Nanobody variants against a bacterial quinol monooxygenase

The target is a bacterial quinol monooxygenase: MARMVACAMAFFIFARFHARPGQEAAVADTLLEVLGPTREEPGCRSIHAFRSSRDAQLFYIHSRWNDEAAFDHHGGLPHTVRFVERLQPLLDHPLEVTRATQIG

The starting binder is a nanobody, numbered sequentially along its chain: EVQLVESGGGLVQPGGSLRLSCAASGFTFDVYMMSWVRQAPGKGLEWVAVISGFDGDTDYVDSVKGRFTISRDNAKKSLYLQMNSLRAEDTAVYYCARGGPYRDDDPGYINVRGQGTLVTVSS

In silico complex, binder last:
Amino acid sequence: MARMVACAMAFFIFARFHARPGQEAAVADTLLEVLGPTREEPGCRSIHAFRSSRDAQLFYIHSRWNDEAAFDHHGGLPHTVRFVERLQPLLDHPLEVTRATQIG
Amino acid sequence: EVQLVESGGGLVQPGGSLRLSCAASGFTFDVYMMSWVRQAPGKGLEWVAVISGFDGDTDYVDSVKGRFTISRDNAKKSLYLQMNSLRAEDTAVYYCARGGPYRDDDPGYINVRGQGTLVTVSS
């Protein structure tokens, strides 16, 4: 009898980053550096960084978590705090996080 | 160790004012969203106000808009709540709270809170 695998509802995060003019490469590097440590967190199911194909200053992270608590725990970890501290002077808009559940 | 220590609570008559303070330590204060939340007797936690570390932008629950002002001093690692035109329904324990190190679409999100300071509005 085939084992039934429950498809647990994942928790999703859309993060948006707007680089200062001339800081696009530094933002990209900083985003790439956080991916490895974040992927090592037991609560992280996936994380990927993106750059807008239309606006070189605009970046996103899409991440998937076991639940909302896993993402909240992530926010307090040393690598995440260092990531935000390094990134903040490179941005001209606040780092924005949207909490989401999947509808399709 | 993250610490948030509130002060400034007390007994005040309706229509009066109080200023709450919160001293923060053990973290990079200026990158975090900071909030005041409150708990009235027999009730759950209610988010009251939030202020961004990045740009100082603020938001408030409707019941306190125009009466309460949240502010922060990043150099002193301090958060404040100026409460004017106080009403009996403002009676609660007020907690200084830390959110995430980003602008969150949930203004009530908190991950650390202090021990609280009691505000009693009574004639």

All structures and binding outcomes here come from computation, and none has been measured.

Round 1 tries F54S in the binder's CDR2, where Phe54 lies against the target's Gln88, His93 and Pro94. The variant ranks far worse than the start. It has no reliable bound model, probably because serine is too small to cover the surface under the ring.

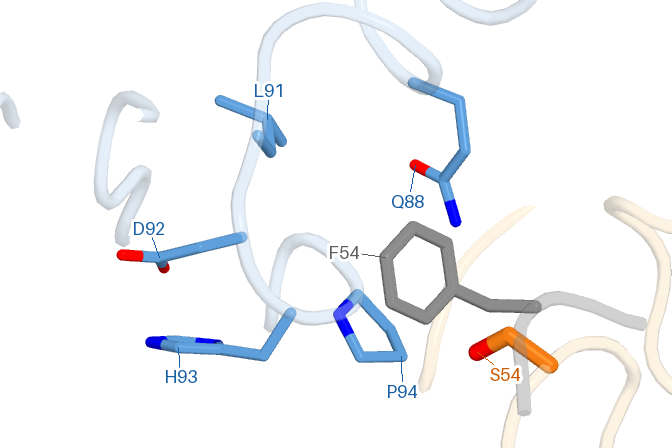
F54S, with the old side chain gray, the new one orange, and target residues including Gln88, His93 and Pro94 blue. Only one of the repeated predictions is pictured each time, with dashes for its possible hydrogen bonds; the discussion ignores those that don't recur across predictions.

Round 2 makes D55E next door, where the binder's Asp55 only grazes target Pro94. Predicted binding weakens sharply. The model cannot place this variant with confidence, and so slight an original contact does not explain the loss.

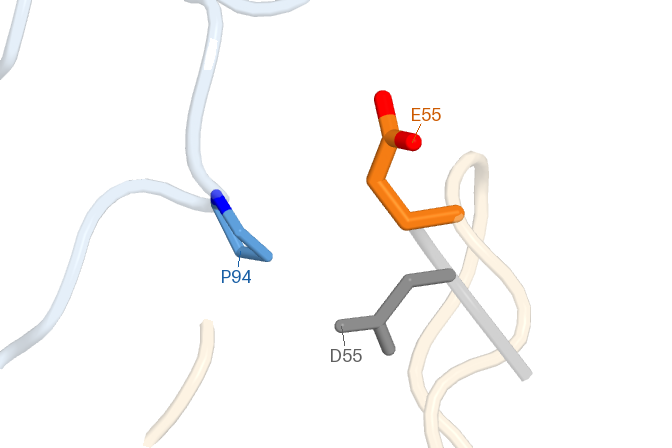
D55E beside target Pro94.

Round 3 moves to CDR3 with D104E. The binder's Asp104 rests against target Arg99 and forms a salt bridge with it. The substitution is expected to hurt. No dependable complex emerges, and since the charge is unchanged, the extra length may be responsible.

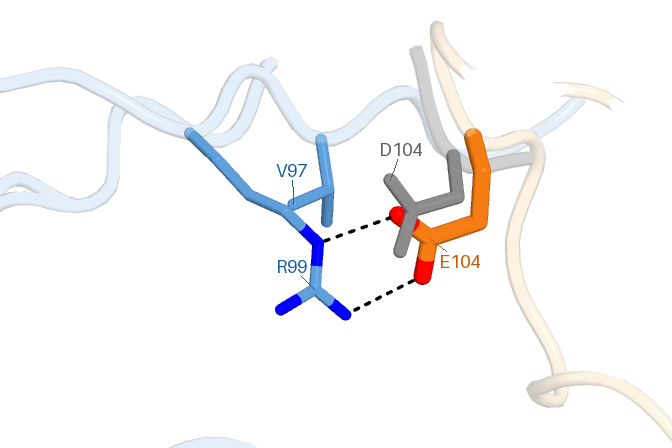
D104E with target Val97 and Arg99.

In round 4, Y102I replaces a CDR3 tyrosine that contacts the target's Phe71, Leu95 and Val97. It is predicted to bind far worse, and its placement is uncertain. Isoleucine is hydrophobic like this patch, but likely lacks the reach and flat face of a ring.

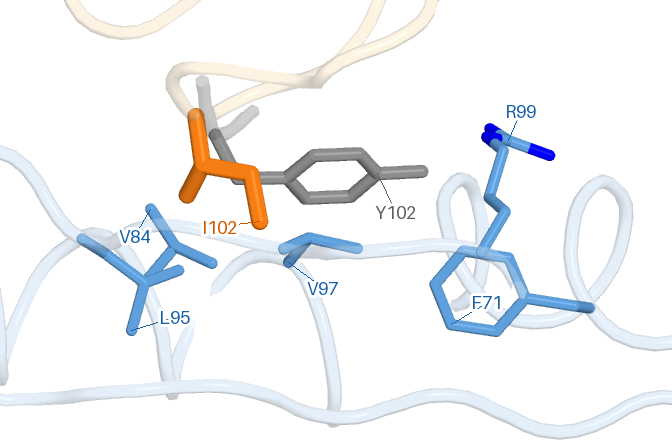
Y102I among target Phe71, Leu95 and Val97.

Round 5 tests R103S. The binder's Arg103 lies along target Pro94 and Glu96, while its backbone hydrogen-bonds to that of target Leu95 and Val97. The variant ranks worse and has no settled binding mode. Serine could make the same backbone bonds, which suggests that the long side chain also contributes.

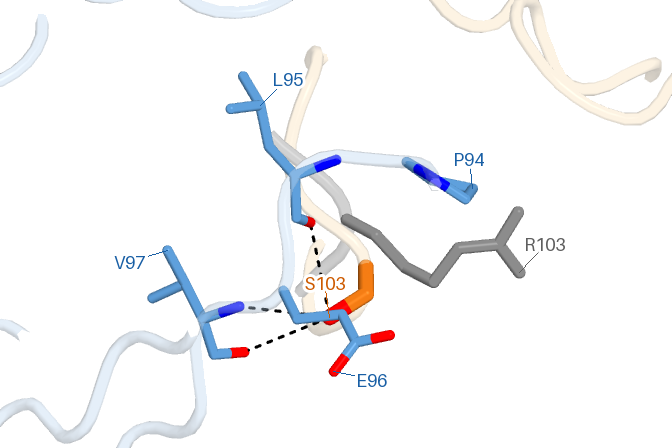
R103S along target Pro94 to Val97.

Round 6, Y102F, removes the hydroxyl from the binder ring that meets target Phe71, Leu95 and Val97. This is predicted to weaken binding, and the complex becomes uncertain. The tyrosine has no evident hydrogen bond to the target, so the lost bulk may be what matters.

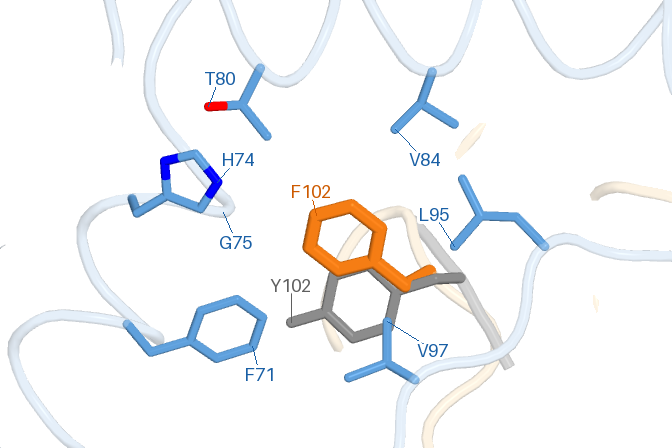
Y102F with target Phe71, Leu95, Val97 and nearby residues.

Round 7 combines R103I+D106E. The binder's Arg103 runs beside target Pro94 to Val97, whereas its Asp106 has no lasting contact. The pair ranks far worse, with no trustworthy structure. A branched isoleucine may fit poorly along that stretch, but the two effects cannot be separated.

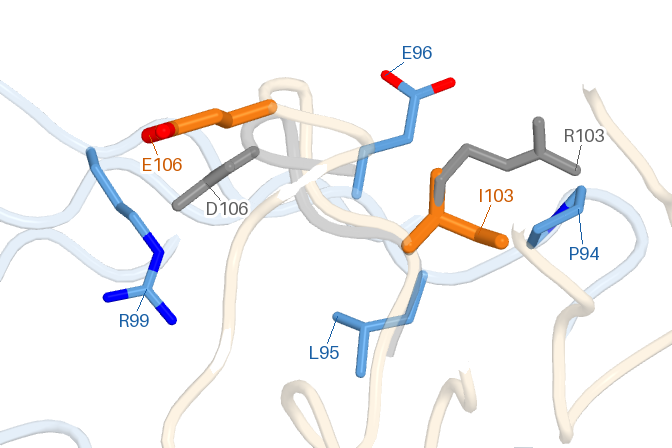
R103I+D106E with target Pro94, Leu95, Glu96 and Arg99.

Round 8, R103Q+Y109E, changes the same arginine along with binder Tyr109, which touches target Asp72 and Arg99. It is expected to hurt badly, and the binder finds no clear position. A glutamate near target Asp72 could be repelled, though either substitution may be to blame.

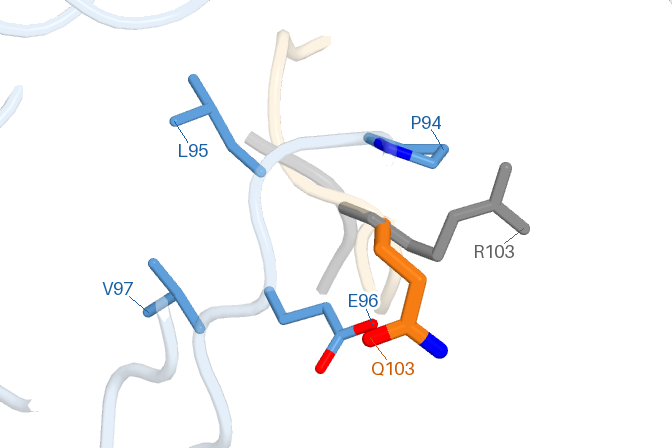
R103Q beside target Pro94 to Val97.

Round 9 applies F54N to the binder ring covering target Gln88, His93 and Pro94. Predicted binding is far worse, again without a reliable complex. Asparagine and serine together suggest that a small polar residue cannot stand in for this ring.

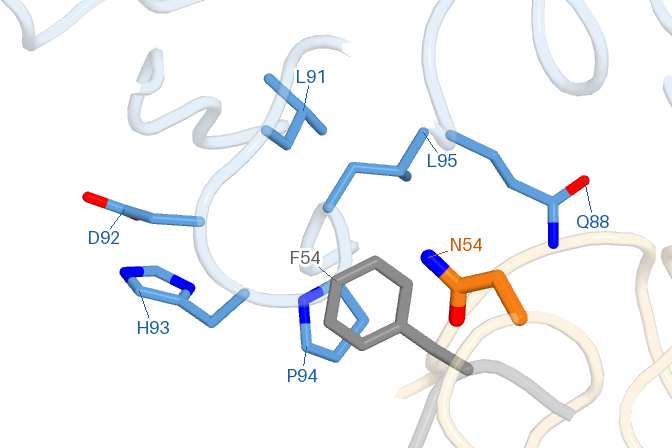
F54N near target Gln88, His93 and Pro94.

Round 10 makes Y32F in CDR1, where the binder's Tyr32 brushes target Gly75 and Val81. It ranks better and replaces the start as the incumbent. Phe32 now packs against target Val81, plausibly because a ring without a hydroxyl suits that nonpolar neighbor. Elsewhere, binder Arg103 gains a salt bridge to target Glu96 and loses its backbone bond to Val97, and the bridge to target Arg99 passes from binder Asp104 to Asp105.

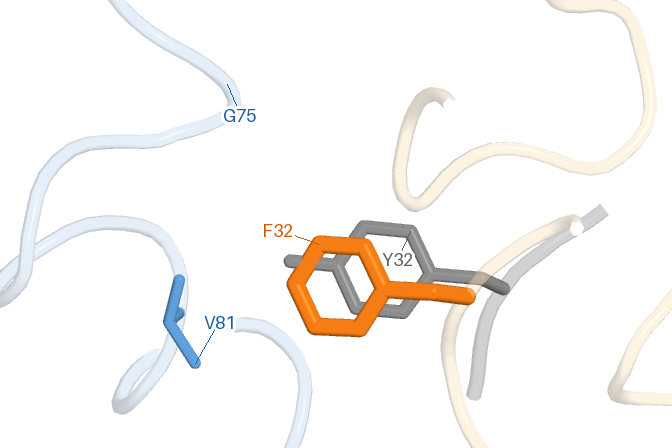
Y32F with target Gly75 and Val81.

Round 11 adds F54Y+R103Y to the incumbent. Binder Phe54 touches target Gln88, His93 and Pro94, and binder Arg103 holds the bridge to target Glu96. The combination is predicted to bind worse. Tyr54 loses target His93, while Tyr103 keeps the packing and backbone pairing but cannot form a salt bridge. Binder Thr28 also releases target Glu85, so several losses may contribute.

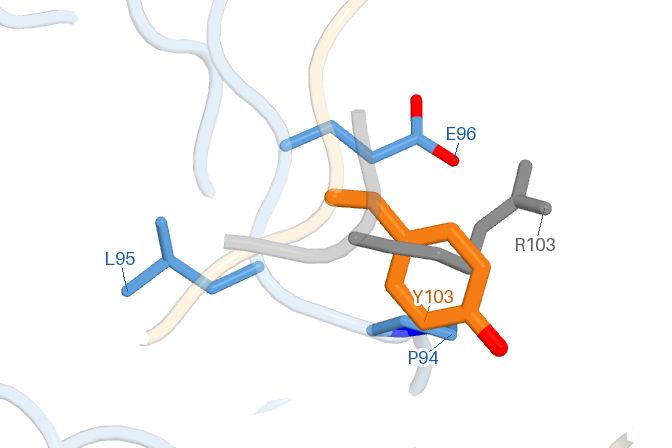
R103Y against target Pro94, Leu95 and Glu96.

Round 12 tries F32N+Y109F. Binder Phe32 sits on target Val81, and binder Tyr109 touches target Asp72 and hydrogen-bonds to its backbone. The result ranks far worse and cannot be placed reliably. Removing a nonpolar contact, a bonding hydroxyl or both could account for this.

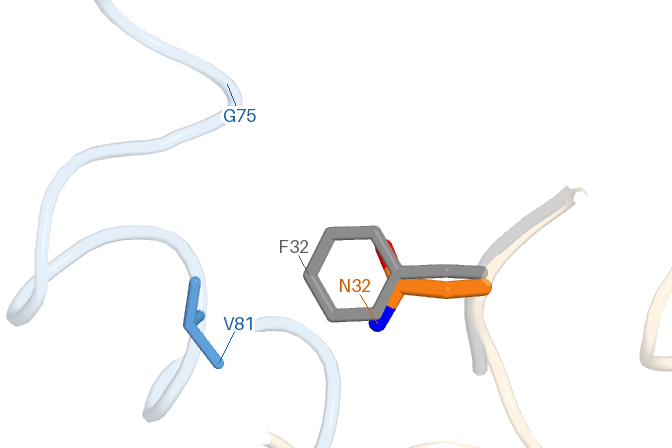
F32N laid onto the earlier design's pose, with target Gly75 and Val81.

In round 13, T28Y replaces a CDR1 threonine that touches and hydrogen-bonds to target Glu85. It is predicted to weaken binding. Tyr28 lies on target Val81 instead, and CDR3 shifts, losing its bridge to target Glu96. The new packing apparently does not repay the lost polar contacts.

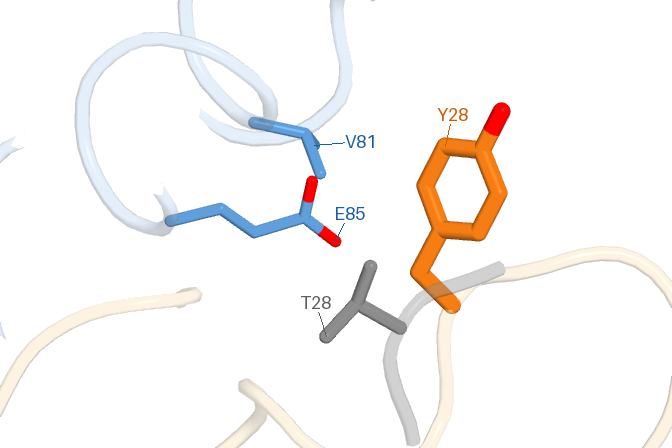
T28Y with target Val81 and Glu85.

Round 14 tests P101T+Y102V. The binder's Pro101 meets target Gly75 and Val84, and its Tyr102 meets target Phe71, Leu95 and Val97. Expected binding is far worse, with no convincing complex. The loop probably loses both the rigidity of proline and the reach of the ring, in unknown shares.

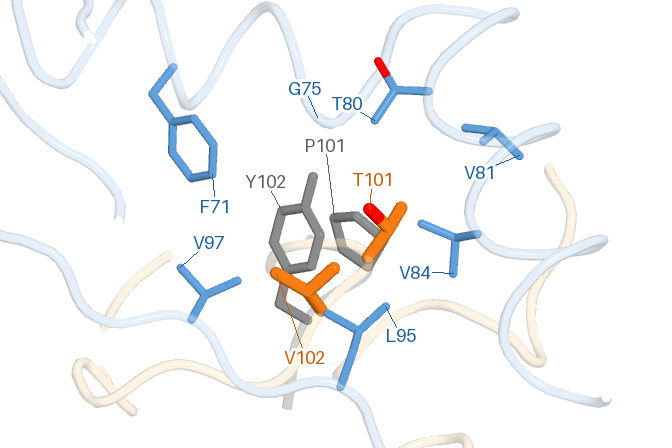
P101T+Y102V among target Phe71, Gly75, Val84, Leu95 and Val97.

Round 15 makes R103K, at the binder arginine that lies on target Pro94 and pairs with Glu96. The ranking is about the same, so the incumbent stays. Lys103 keeps the packing and bonds to the backbone of target Leu95 and Val97, without the salt bridge. That bridge therefore seems dispensable, although CDR3 gains backbone bonds that may compensate.

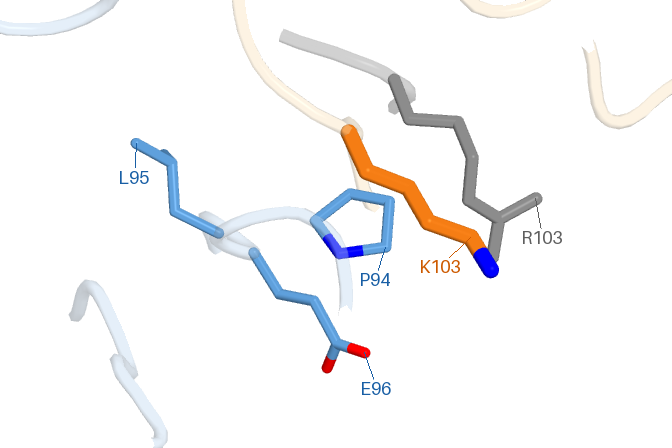
R103K beside target Pro94, Leu95 and Glu96.

Round 16 tries Y102W at the binder tyrosine facing target Phe71, Leu95 and Val97. It is predicted to strengthen binding and joins Y32F in the incumbent. Trp102 keeps those partners and also reaches target His74, Gly75, Thr80 and Val84, while binder Arg103 regains its backbone bond to target Val97. The larger ring seems to fill a pocket that tyrosine only partly occupies, consistent with the losses for phenylalanine and isoleucine.

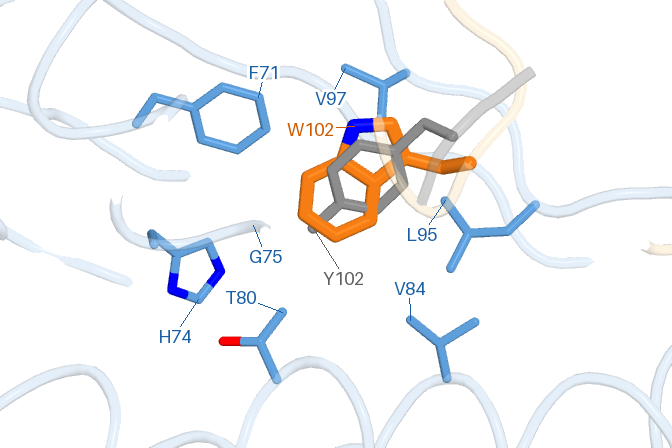
Y102W among target Phe71, His74, Gly75, Thr80, Val84, Leu95 and Val97.

Round 17 makes T28E, where binder Thr28 now only skims target Val81 and Glu85. The variant ranks worse. Glu28 presses against target Glu85, and repulsion between the carboxylates is the likely cause.

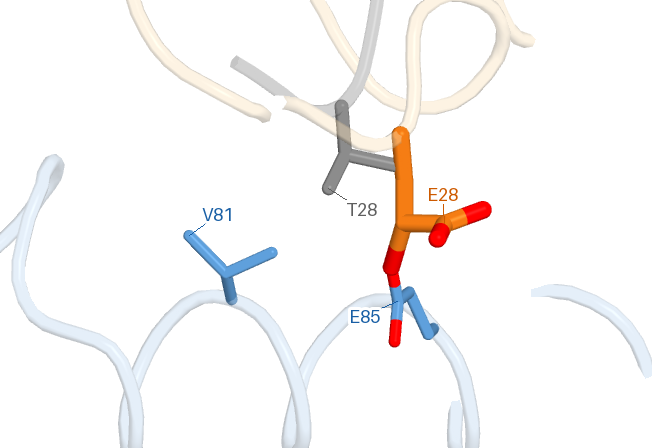
T28E near target Val81 and Glu85.

Round 18 combines W102F+R103F, changing the binder's pocket tryptophan and the arginine alongside target Pro94 to Val97. It is expected to hurt greatly, and no firm binding mode remains. An underfilled pocket would agree with round 6, but the effect of Phe103 is not isolated.

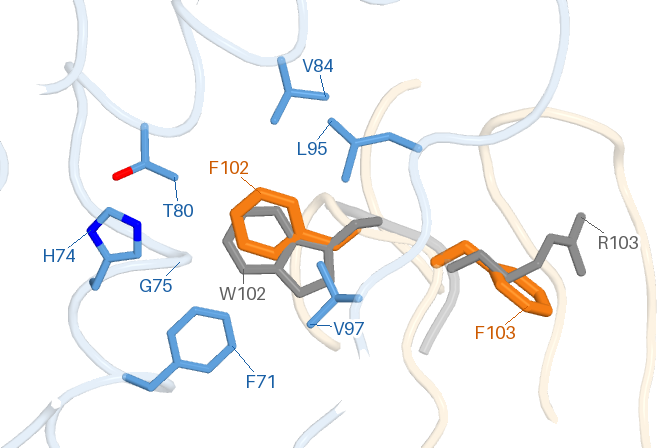
W102F+R103F with target Phe71, His74, Val84, Leu95 and Val97.

Round 19 tests D30K+D55Y. The binder's Asp30 makes no persistent contact, and its Asp55 only grazes target Pro94. The pair is predicted to bind far better and is carried forward. Lys30 forms a salt bridge with target Glu85. Tyr55 lies across target Gln88, Asp92, His93 and Pro94, hydrogen-bonding to the backbone of Gln88 and His93, and binder Phe54 gains contact with target Pro89. Each substitution replaces a largely idle acid with a complementary side chain, so either or both may drive the gain.

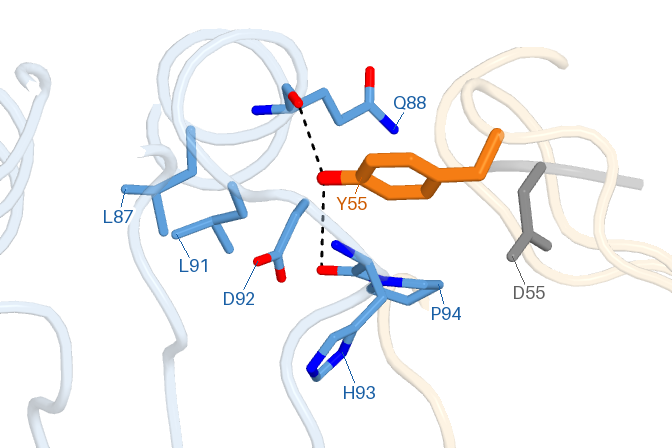
D55Y with target Gln88, Asp92, His93 and Pro94.

The best design overall, D30K+Y32F+D55Y+Y102W, ranks far better than the start and has a confidently modelled interface: EVQLVESGGGLVQPGGSLRLSCAASGFTFKVFMMSWVRQAPGKGLEWVAVISGFYGDTDYVDSVKGRFTISRDNAKKSLYLQMNSLRAEDTAVYYCARGGPWRDDDPGYINVRGQGTLVTVSS

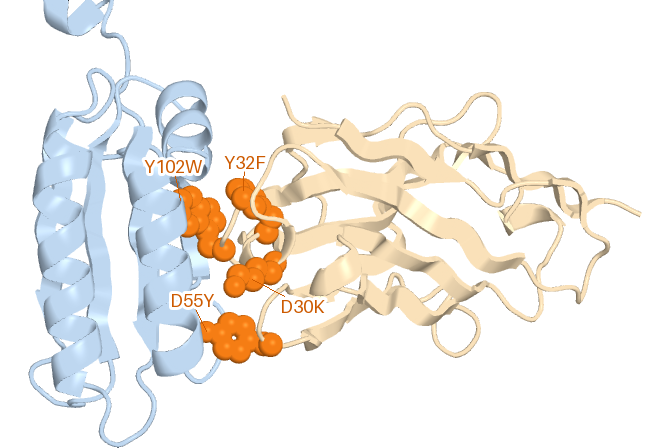
The final complex, with the target pale blue, the binder pale orange and side chains that differ from the start as orange spheres.

The predictions favor a large aromatic residue at binder position 102, best of all tryptophan, in the target pocket lined by Phe71, Val84, Leu95 and Val97. Beside it, they favor arginine or lysine at 103, with the CDR3 backbone paired to target Leu95 and Val97, and aspartate at 104 facing target Arg99. Binder Pro101, Asp105 and Tyr109 also make contacts, though none is tested alone.

In CDR2, the preferred design lays Phe54 and Tyr55 over the target stretch from Gln88 to Pro94. In CDR1, it sets Phe32 on target Val81, offers Lys30 to target Glu85 and keeps the small Thr28. The support for Lys30 and Tyr55 applies to them as a pair.

The predictions disfavor small polar residues at binder position 54, serine at 103, residues smaller than tyrosine at 102, and tyrosine or glutamate at 28. Even lengthening aspartate to glutamate at 55 or 104 is expected to weaken binding.